Designing a minibinder against TusB

The target is the sulfurtransferase complex subunit TusB from Alteromonas.

Target sequence: MLILITHPHLSSADKSLLSATIKQSTFVAVVCIGDGVYAPMLNHALFEALLTSTTGNIELCALKDDMATRGANSVQGIKPISNQDFAVLSSAHQQWVTL

Starting binder sequence: SMSHEEIADIIIKVIKENGGKLSKEELAKKLGKEIEKYMKENGYDDSDDLITAHEFIVVAINYSLEEFEEYVKSLDN

Computed backbone of the complex, before any changes:
């Protein structure tokens, strides 16, 4: 499953969805895009919980160009990816959810 | 923001120029790069445009150009 984060602030419903992915057996990629690149720093506890998931089925990414344009701080465990990397990642998933 | 036609035109041009020469993964990478280049050159930075462009890329690499064009038209109706 591919989960796109496009806003810096997450609703309670969004947080519940992300927290539920910790319990899933399927591979989940979370990609922060646009203003969503601020979300890891603004929701540190949630992203830390996702990062420390024991299943190892969750990948946390952010578009590096969007981070650079916005001056967003890198957050440990969030992989900066290129737009080419994102195109490959998005083509590998059957389900797509935008928050 | 970019129109659906504007995004689609970029994708169609790249596929026609590289048709049958690239693997699906190589084509996805090239399309992502060309979208990024176009957005930077024209001052587009809207995440909705980027998301739409990547949705279009996924359709375009998995279906024929005719099917892709039909998909894009369906979004405007």
């Amino acid at each position: 499953m591919l989960i796109l984060i496009t806003h810096p602030h997450l609703s309670s419903a969004d947080k519940s969805l992300l927290s539920a992915t910790i319990k899933q057996s399927t591979f989940v990629a979370v990609v922060c895009i646009g203003d969503g690149v601020y979300a890891p720093m603004l929701n540190h506890a949630l992203f830390e919980a996702l990062l420390t998931s024991t299943t190892g089925n969750i990948e946390l990414c952010a578009l590096k160009d969007d981070m650079a344009t916005r001056g967003a701080n890198s957050v440990q465990g969030i992989k900066p990816i290129s737009n080419q990397d994102f195109a490959v990642l998005s083509s590998a998933h059957q389900q797509w959810v935008t928050l | 923001s970019m129109s659906h036609e504007e995004i689609a035109d970029i994708i169609i041009k790249v596929i026609k120029e590289n048709g049958g020469k690239l693997s699906k993964e190589e084509l996805a990478k090239k399309l992502g790069k060309e979208i990024e280049k176009y957005m930077k050159e024209n001052g587009y930075d809207d995440s909705d445009d980027l998301i739409t462009a990547h949705e279009f890329i996924v359709v375009a690499i998995n279906y024929s150009l005719e099917e892709f064009e039909e998909y894009v038209k369906s979004l405007d109706n």

All structures and binding outcomes here are computed predictions, and none has been tested by experiment.

1. Would Ser47→Ile be a gain or a loss for binding to the target? Prediction: A gain. Ser47, in the binder's third helix, only grazes the target's Ile33 and Gly34, whereas isoleucine rests against both. A larger, nonpolar side chain probably covers this patch better than a small hydroxyl group does. The variant becomes the incumbent, the best design so far.

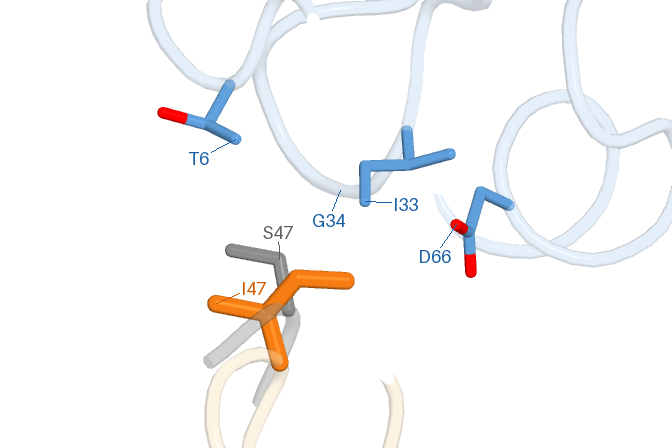
Ser47→Ile near the target's Thr6, Ile33, Gly34 and Asp66, with the old side chain in gray, the new one in orange and target residues in blue. In every panel, a dashed line is a polar contact in that particular model; the discussion ignores those that don't recur across predictions.

2. Does the His54→Tyr variant lose affinity for the target? Prediction: Yes, a great deal. His54, in the third helix, hydrogen-bonds to the target's Asn83 and lies against Phe86 and Ala87. With tyrosine, no reliable bound arrangement emerges. The longer ring may be unable to reproduce histidine's fit and polar contact. The incumbent stays.

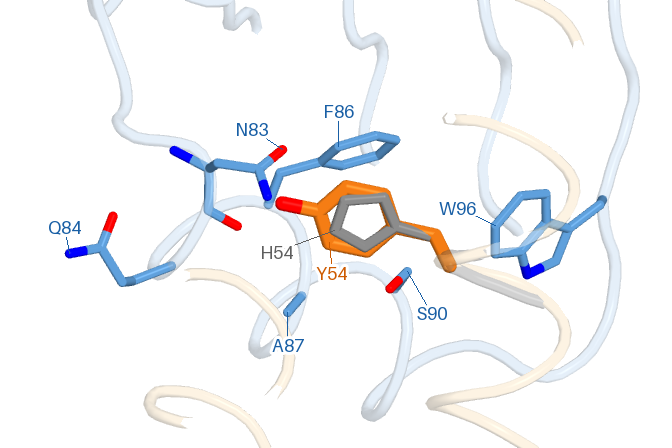
His54→Tyr laid onto the earlier design's pose, with the target's Asn83, Phe86, Ala87 and Ser90.

3. Weaker or stronger: the binder with Val58→Ile? Prediction: Much weaker. Val58, a turn further along the helix, sits against the target's Ser90 and Ser91. The isoleucine variant cannot be placed on the target with confidence, so no new contacts explain the drop. Extra bulk on a stiff, branched side chain may fit poorly here. Valine is kept.

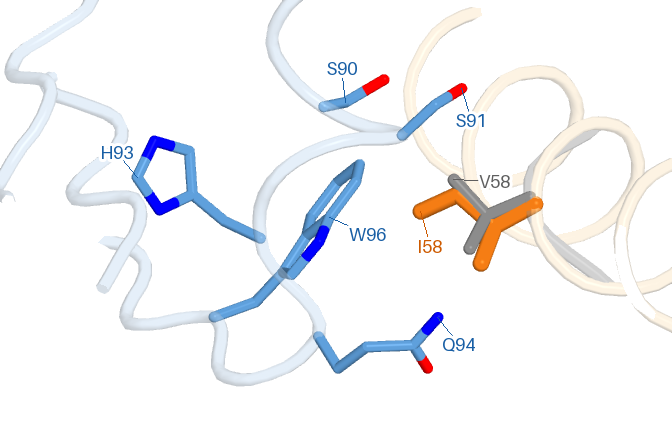
Val58→Ile laid onto the earlier design's pose, near the target's Ser90, Ser91, Gln94 and Trp96.

4. Relative to the incumbent, would Ile47→Glu be expected to raise or lower binding? Prediction: Lower it sharply. Isoleucine covers the target's Ile33 and Gly34, while glutamate leaves the model without a convincing complex. A carboxylate is costly to pull out of water, and this nonpolar patch probably offers little in return. Ile47 remains.

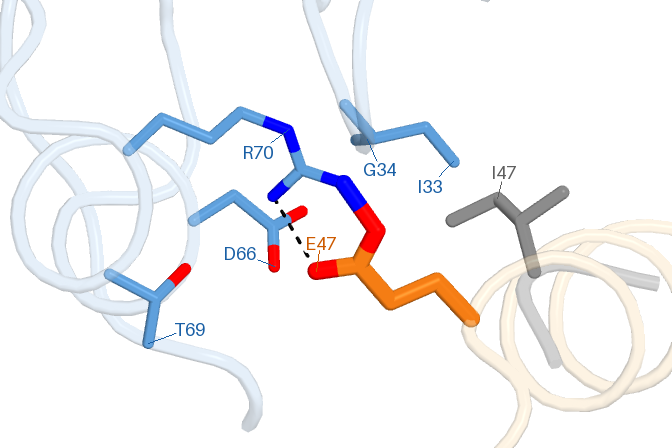
Ile47→Glu with the target's Ile33, Gly34, Asp66, Thr69 and Arg70.

5. Does Gly32→Ala make the binder–target association less stable? Prediction: No, it becomes far more stable. Gly32, in the second helix, hydrogen-bonds through its backbone to the target's Asn83. Alanine keeps that bond and adds packing against Asn83 and Gln84, although the binder's Ala28 loses touch with Val88 and its Glu36 with Asn83. The methyl group likely fills a small gap, and alanine also favors a helix more than glycine does. This is the new incumbent.

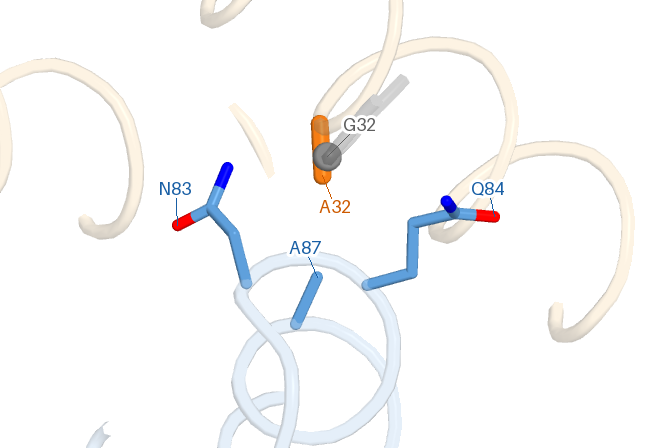
Gly32→Ala beside the target's Asn83, Gln84 and Ala87.

6. Would Val58→Lys tighten or loosen the grip on the target? Prediction: Tighten it. In the incumbent, Val58 touches only the target's Ser90. Lysine lies against Ser91 and Trp96 and hydrogen-bonds to the backbone of Gln94. The binder's Asn62 also gains a bond to the Ser91 backbone, and its Ala28 regains Val88. Unlike isoleucine, lysine is slender and flexible, which may let it follow the surface to a polar partner. Lys58 is carried forward.

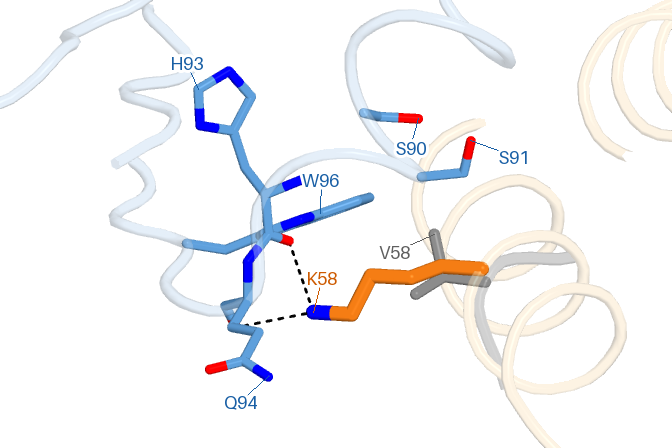
Val58→Lys among the target's Ser90, Ser91, His93, Gln94 and Trp96.

7. Would Leu50→Asp be a gain or a loss for binding? Prediction: A large loss. Leu50, in the third helix, only brushes the target's Leu63 and Asn83. Aspartate makes no lasting contact, and the binder's Ala32 loses both its hydrogen bond and its packing with Asn83. A charge here seems to unsettle the neighboring interface, so even a lightly touching residue can matter. The mutation is dropped.

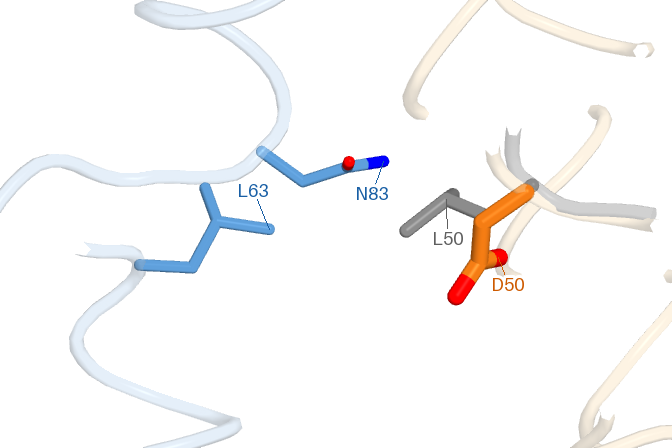
Leu50→Asp near the target's Leu63 and Asn83.

8. Does the Ile51→Phe variant lose affinity for the target? Prediction: Yes, heavily. Ile51, in the third helix, meets the target's strand residues Leu4 and Ile33. Phenylalanine keeps Ile33 but trades Leu4 for Thr6, while the binder's Ala32 stops packing against Asn83 and its Ile47 leaves Gly34. The rigid ring probably nudges the binder out of its close fit. The incumbent holds.

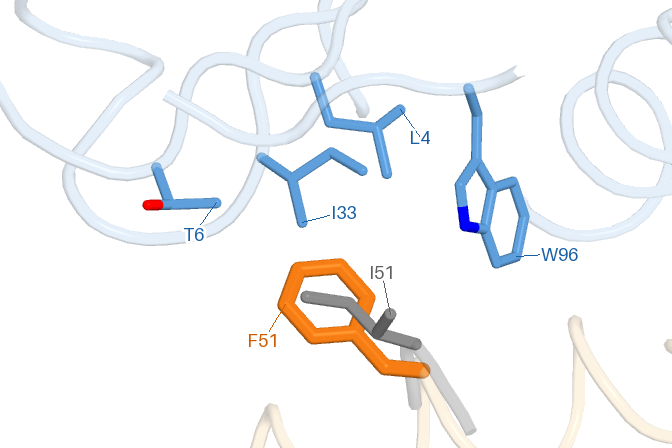
Ile51→Phe with the target's Leu4, Thr6, Ile33 and Trp96.

9. Weaker or stronger: the binder with Leu31→Ile? Prediction: Stronger. Neither residue at this second-helix position makes steady contact with the target. Elsewhere, the binder's His54 gains packing and a hydrogen bond with the target's Ser90, and its Ile61 reaches Ser91, while Ala28 gives up Val88 and Ala32 gives up Gln84. The effect appears indirect, perhaps a shift in how the binder's helices sit together. The variant takes over as incumbent.

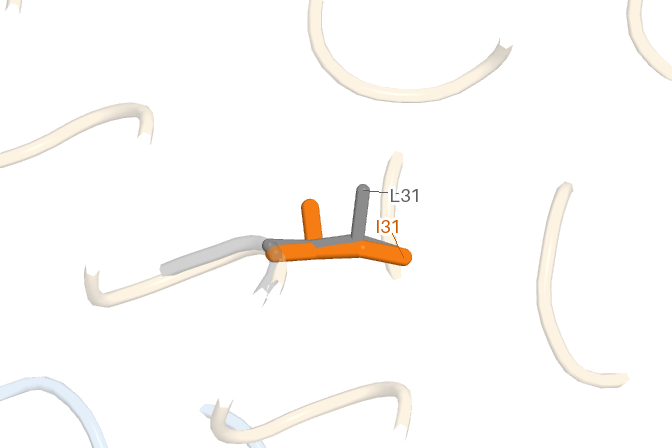
Leu31→Ile, with no target residue close enough to be drawn.

10. Relative to this newer incumbent, would His54→Tyr be expected to raise or lower binding? Prediction: Lower it greatly. Histidine now hydrogen-bonds to both Asn83 and Ser90 of the target. Tyrosine still touches Phe86 and Ala87 but makes neither bond. The binder's Ala32 also loses its hold on Asn83, touching Gln84 instead, and its Ile57 leaves Ala87. Together with step 2, this suggests that the site needs histidine's compact shape and polar ring. His54 stays.

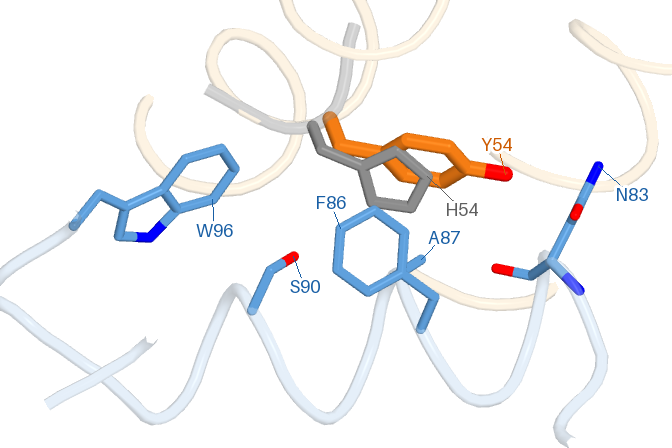
His54→Tyr with the target's Asn83, Phe86, Ala87, Ser90 and Trp96.

11. Does Ile51→Tyr make the association less stable? Prediction: Yes, far less stable. Tyrosine keeps the target's Leu4, exchanges Ile33 for Trp96 and hydrogen-bonds to Thr98, while the binder's Lys58 loses its bond to the Gln94 backbone. The new hydrogen bond apparently cannot pay for the disruption. As in step 8, an aromatic ring seems to suit this spot poorly, and Ile51 is retained.

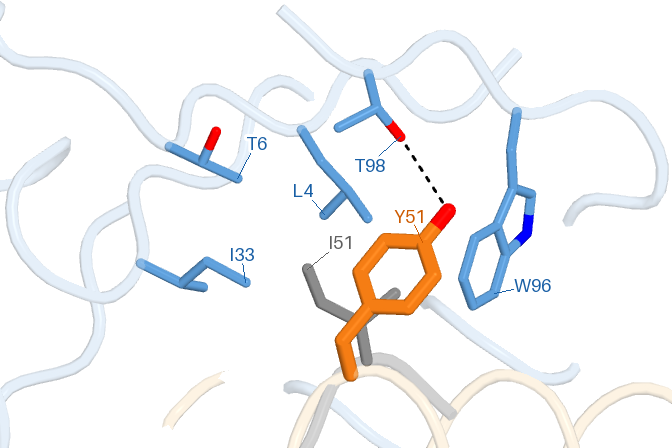
Ile51→Tyr near the target's Leu4, Thr6, Ile33, Trp96 and Thr98.

12. Would Glu55→Asp tighten or loosen the grip on the target? Prediction: Neither, likely. At this third-helix position, both acidic side chains rest against the target's Trp96, so the shorter one seems to suffice. The bond from the binder's Lys58 to the Gln94 backbone disappears without evident cost, a hint that this bond is not essential. The incumbent keeps Glu55.

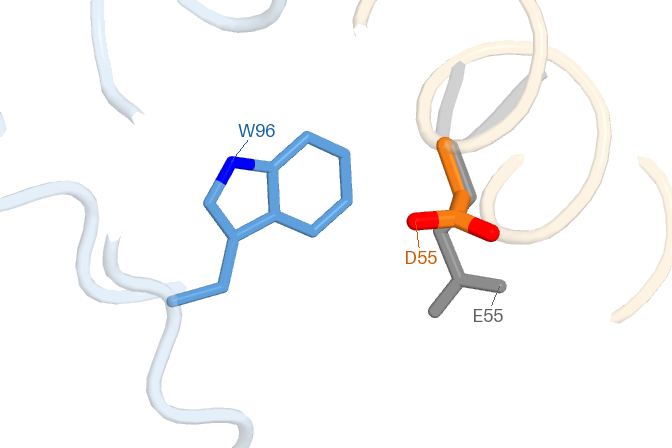
Glu55→Asp beside the target's Trp96.

13. Would Lys33→Ile in the binder be a gain or a loss for binding? Prediction: Neither one. Lysine and isoleucine both lean on the target's Gln84 from the second helix, and the binder's Ile57 slips off Ala87 with little consequence. The contact probably relies on the side chain's carbon atoms more than on its charge. Lys33 is left in place.

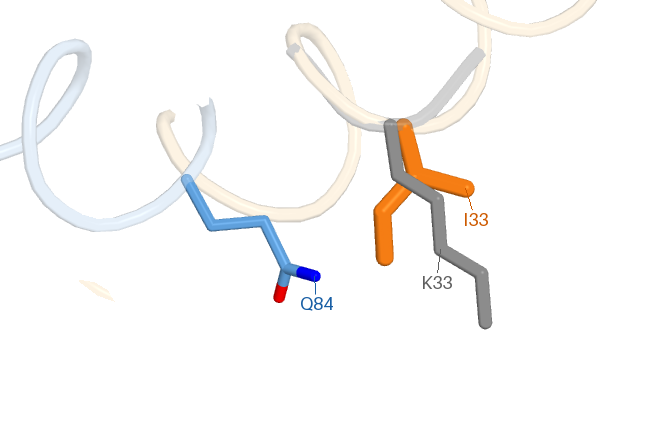
The binder's Lys33→Ile beside the target's Gln84.

14. Does the Glu55→Trp variant lose affinity for the target? Prediction: No, affinity is about the same. Tryptophan touches the target's Trp96, as glutamate does, and finds no additional partner. Since a short acid, a longer acid and a large aromatic all fare alike, this position appears tolerant. The incumbent is unchanged.

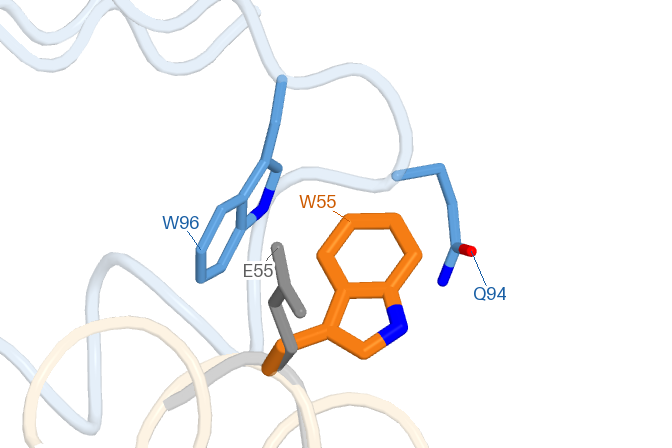
Glu55→Trp with the target's Gln94 and Trp96.

15. Weaker or stronger: the binder with Ile47→Leu? Prediction: Neither. Leucine preserves the contacts with the target's Ile33 and Gly34 and adds Thr6, to no clear benefit. Set beside serine and glutamate, the result suggests that a medium-sized nonpolar side chain matters more than its exact branching. Ile47 stays.

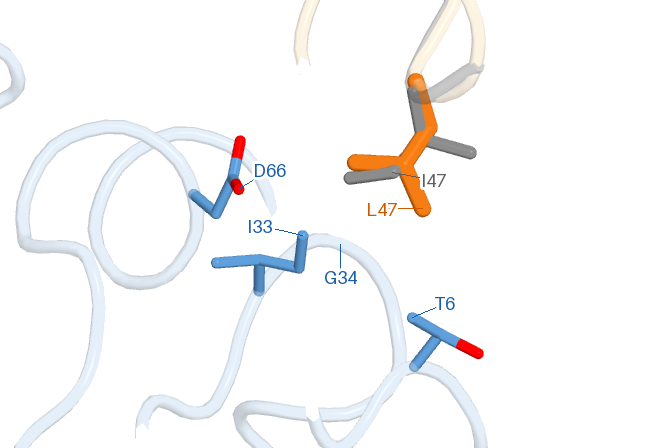
Ile47→Leu with the target's Thr6, Ile33, Gly34 and Asp66.

16. Relative to the incumbent, would Lys29→Asp be expected to raise or lower binding? Prediction: Lower it steeply. Lys29, in the second helix, lies against the target's Gln84 and Val88. With aspartate, no dependable binding mode is found. The short side chain may fail to span those residues, and its negative charge may be repelled by the target's nearby Asp85. The mutation is set aside.

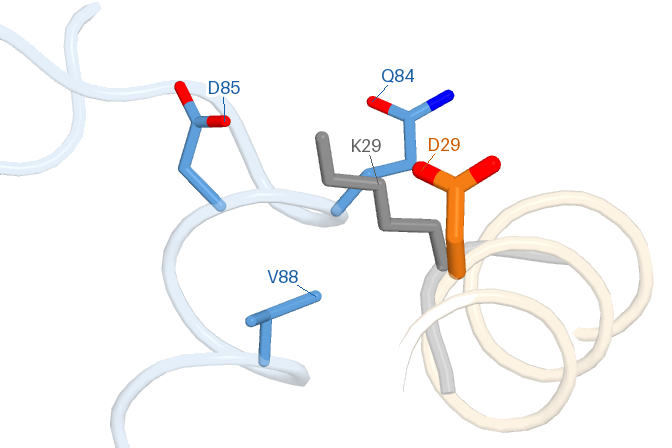
Lys29→Asp near the target's Gln84, Asp85 and Val88.

The best design overall is the incumbent from step 9, carrying Leu31→Ile + Gly32→Ala + Ser47→Ile + Val58→Lys. It is predicted to bind far better than the starting design, and its interface is modelled with confidence.

Final binder sequence: SMSHEEIADIIIKVIKENGGKLSKEELAKKIAKEIEKYMKENGYDDIDDLITAHEFIKVAINYSLEEFEEYVKSLDN

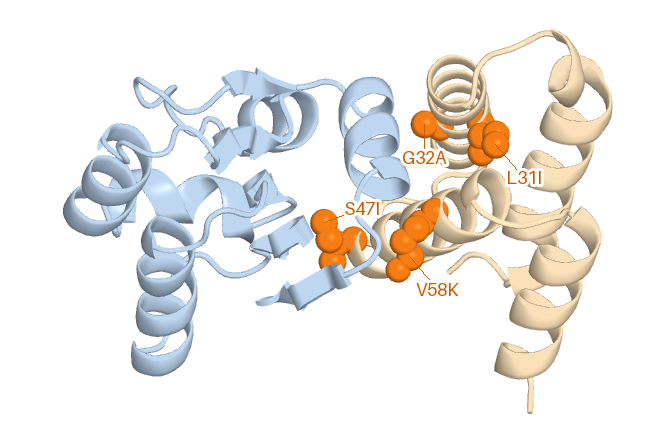
The whole final complex, with the target in pale blue, the binder in pale orange and the side chains that differ from the start as orange spheres.

What does this target want from a binder? The predictions favor a close fit along its helical stretch from Asn83 to Ser91. On the binder, that means a small alanine at 32 against Asn83, histidine at 54 bonding to Asn83 and Ser90, and a long lysine at 29 across Gln84 and Val88. A flexible lysine at 58 extends the interface to Gln94 and Trp96. The target's patch around Leu4, Ile33 and Gly34 is best met by aliphatic side chains, with isoleucine or leucine at binder position 47 and isoleucine at 51. Leucine at 50 and isoleucine at 31 seem to help indirectly, while binder positions 33 and 55 accept the substitutions tried.

The predictions argue against acidic residues at binder positions 29, 47 and 50, phenylalanine or tyrosine at 51, tyrosine at 54 and isoleucine at 58. A new contact is not enough in itself, and several of the large predicted losses coincide with a disturbed fit between the binder's Ala32 and the target's Asn83.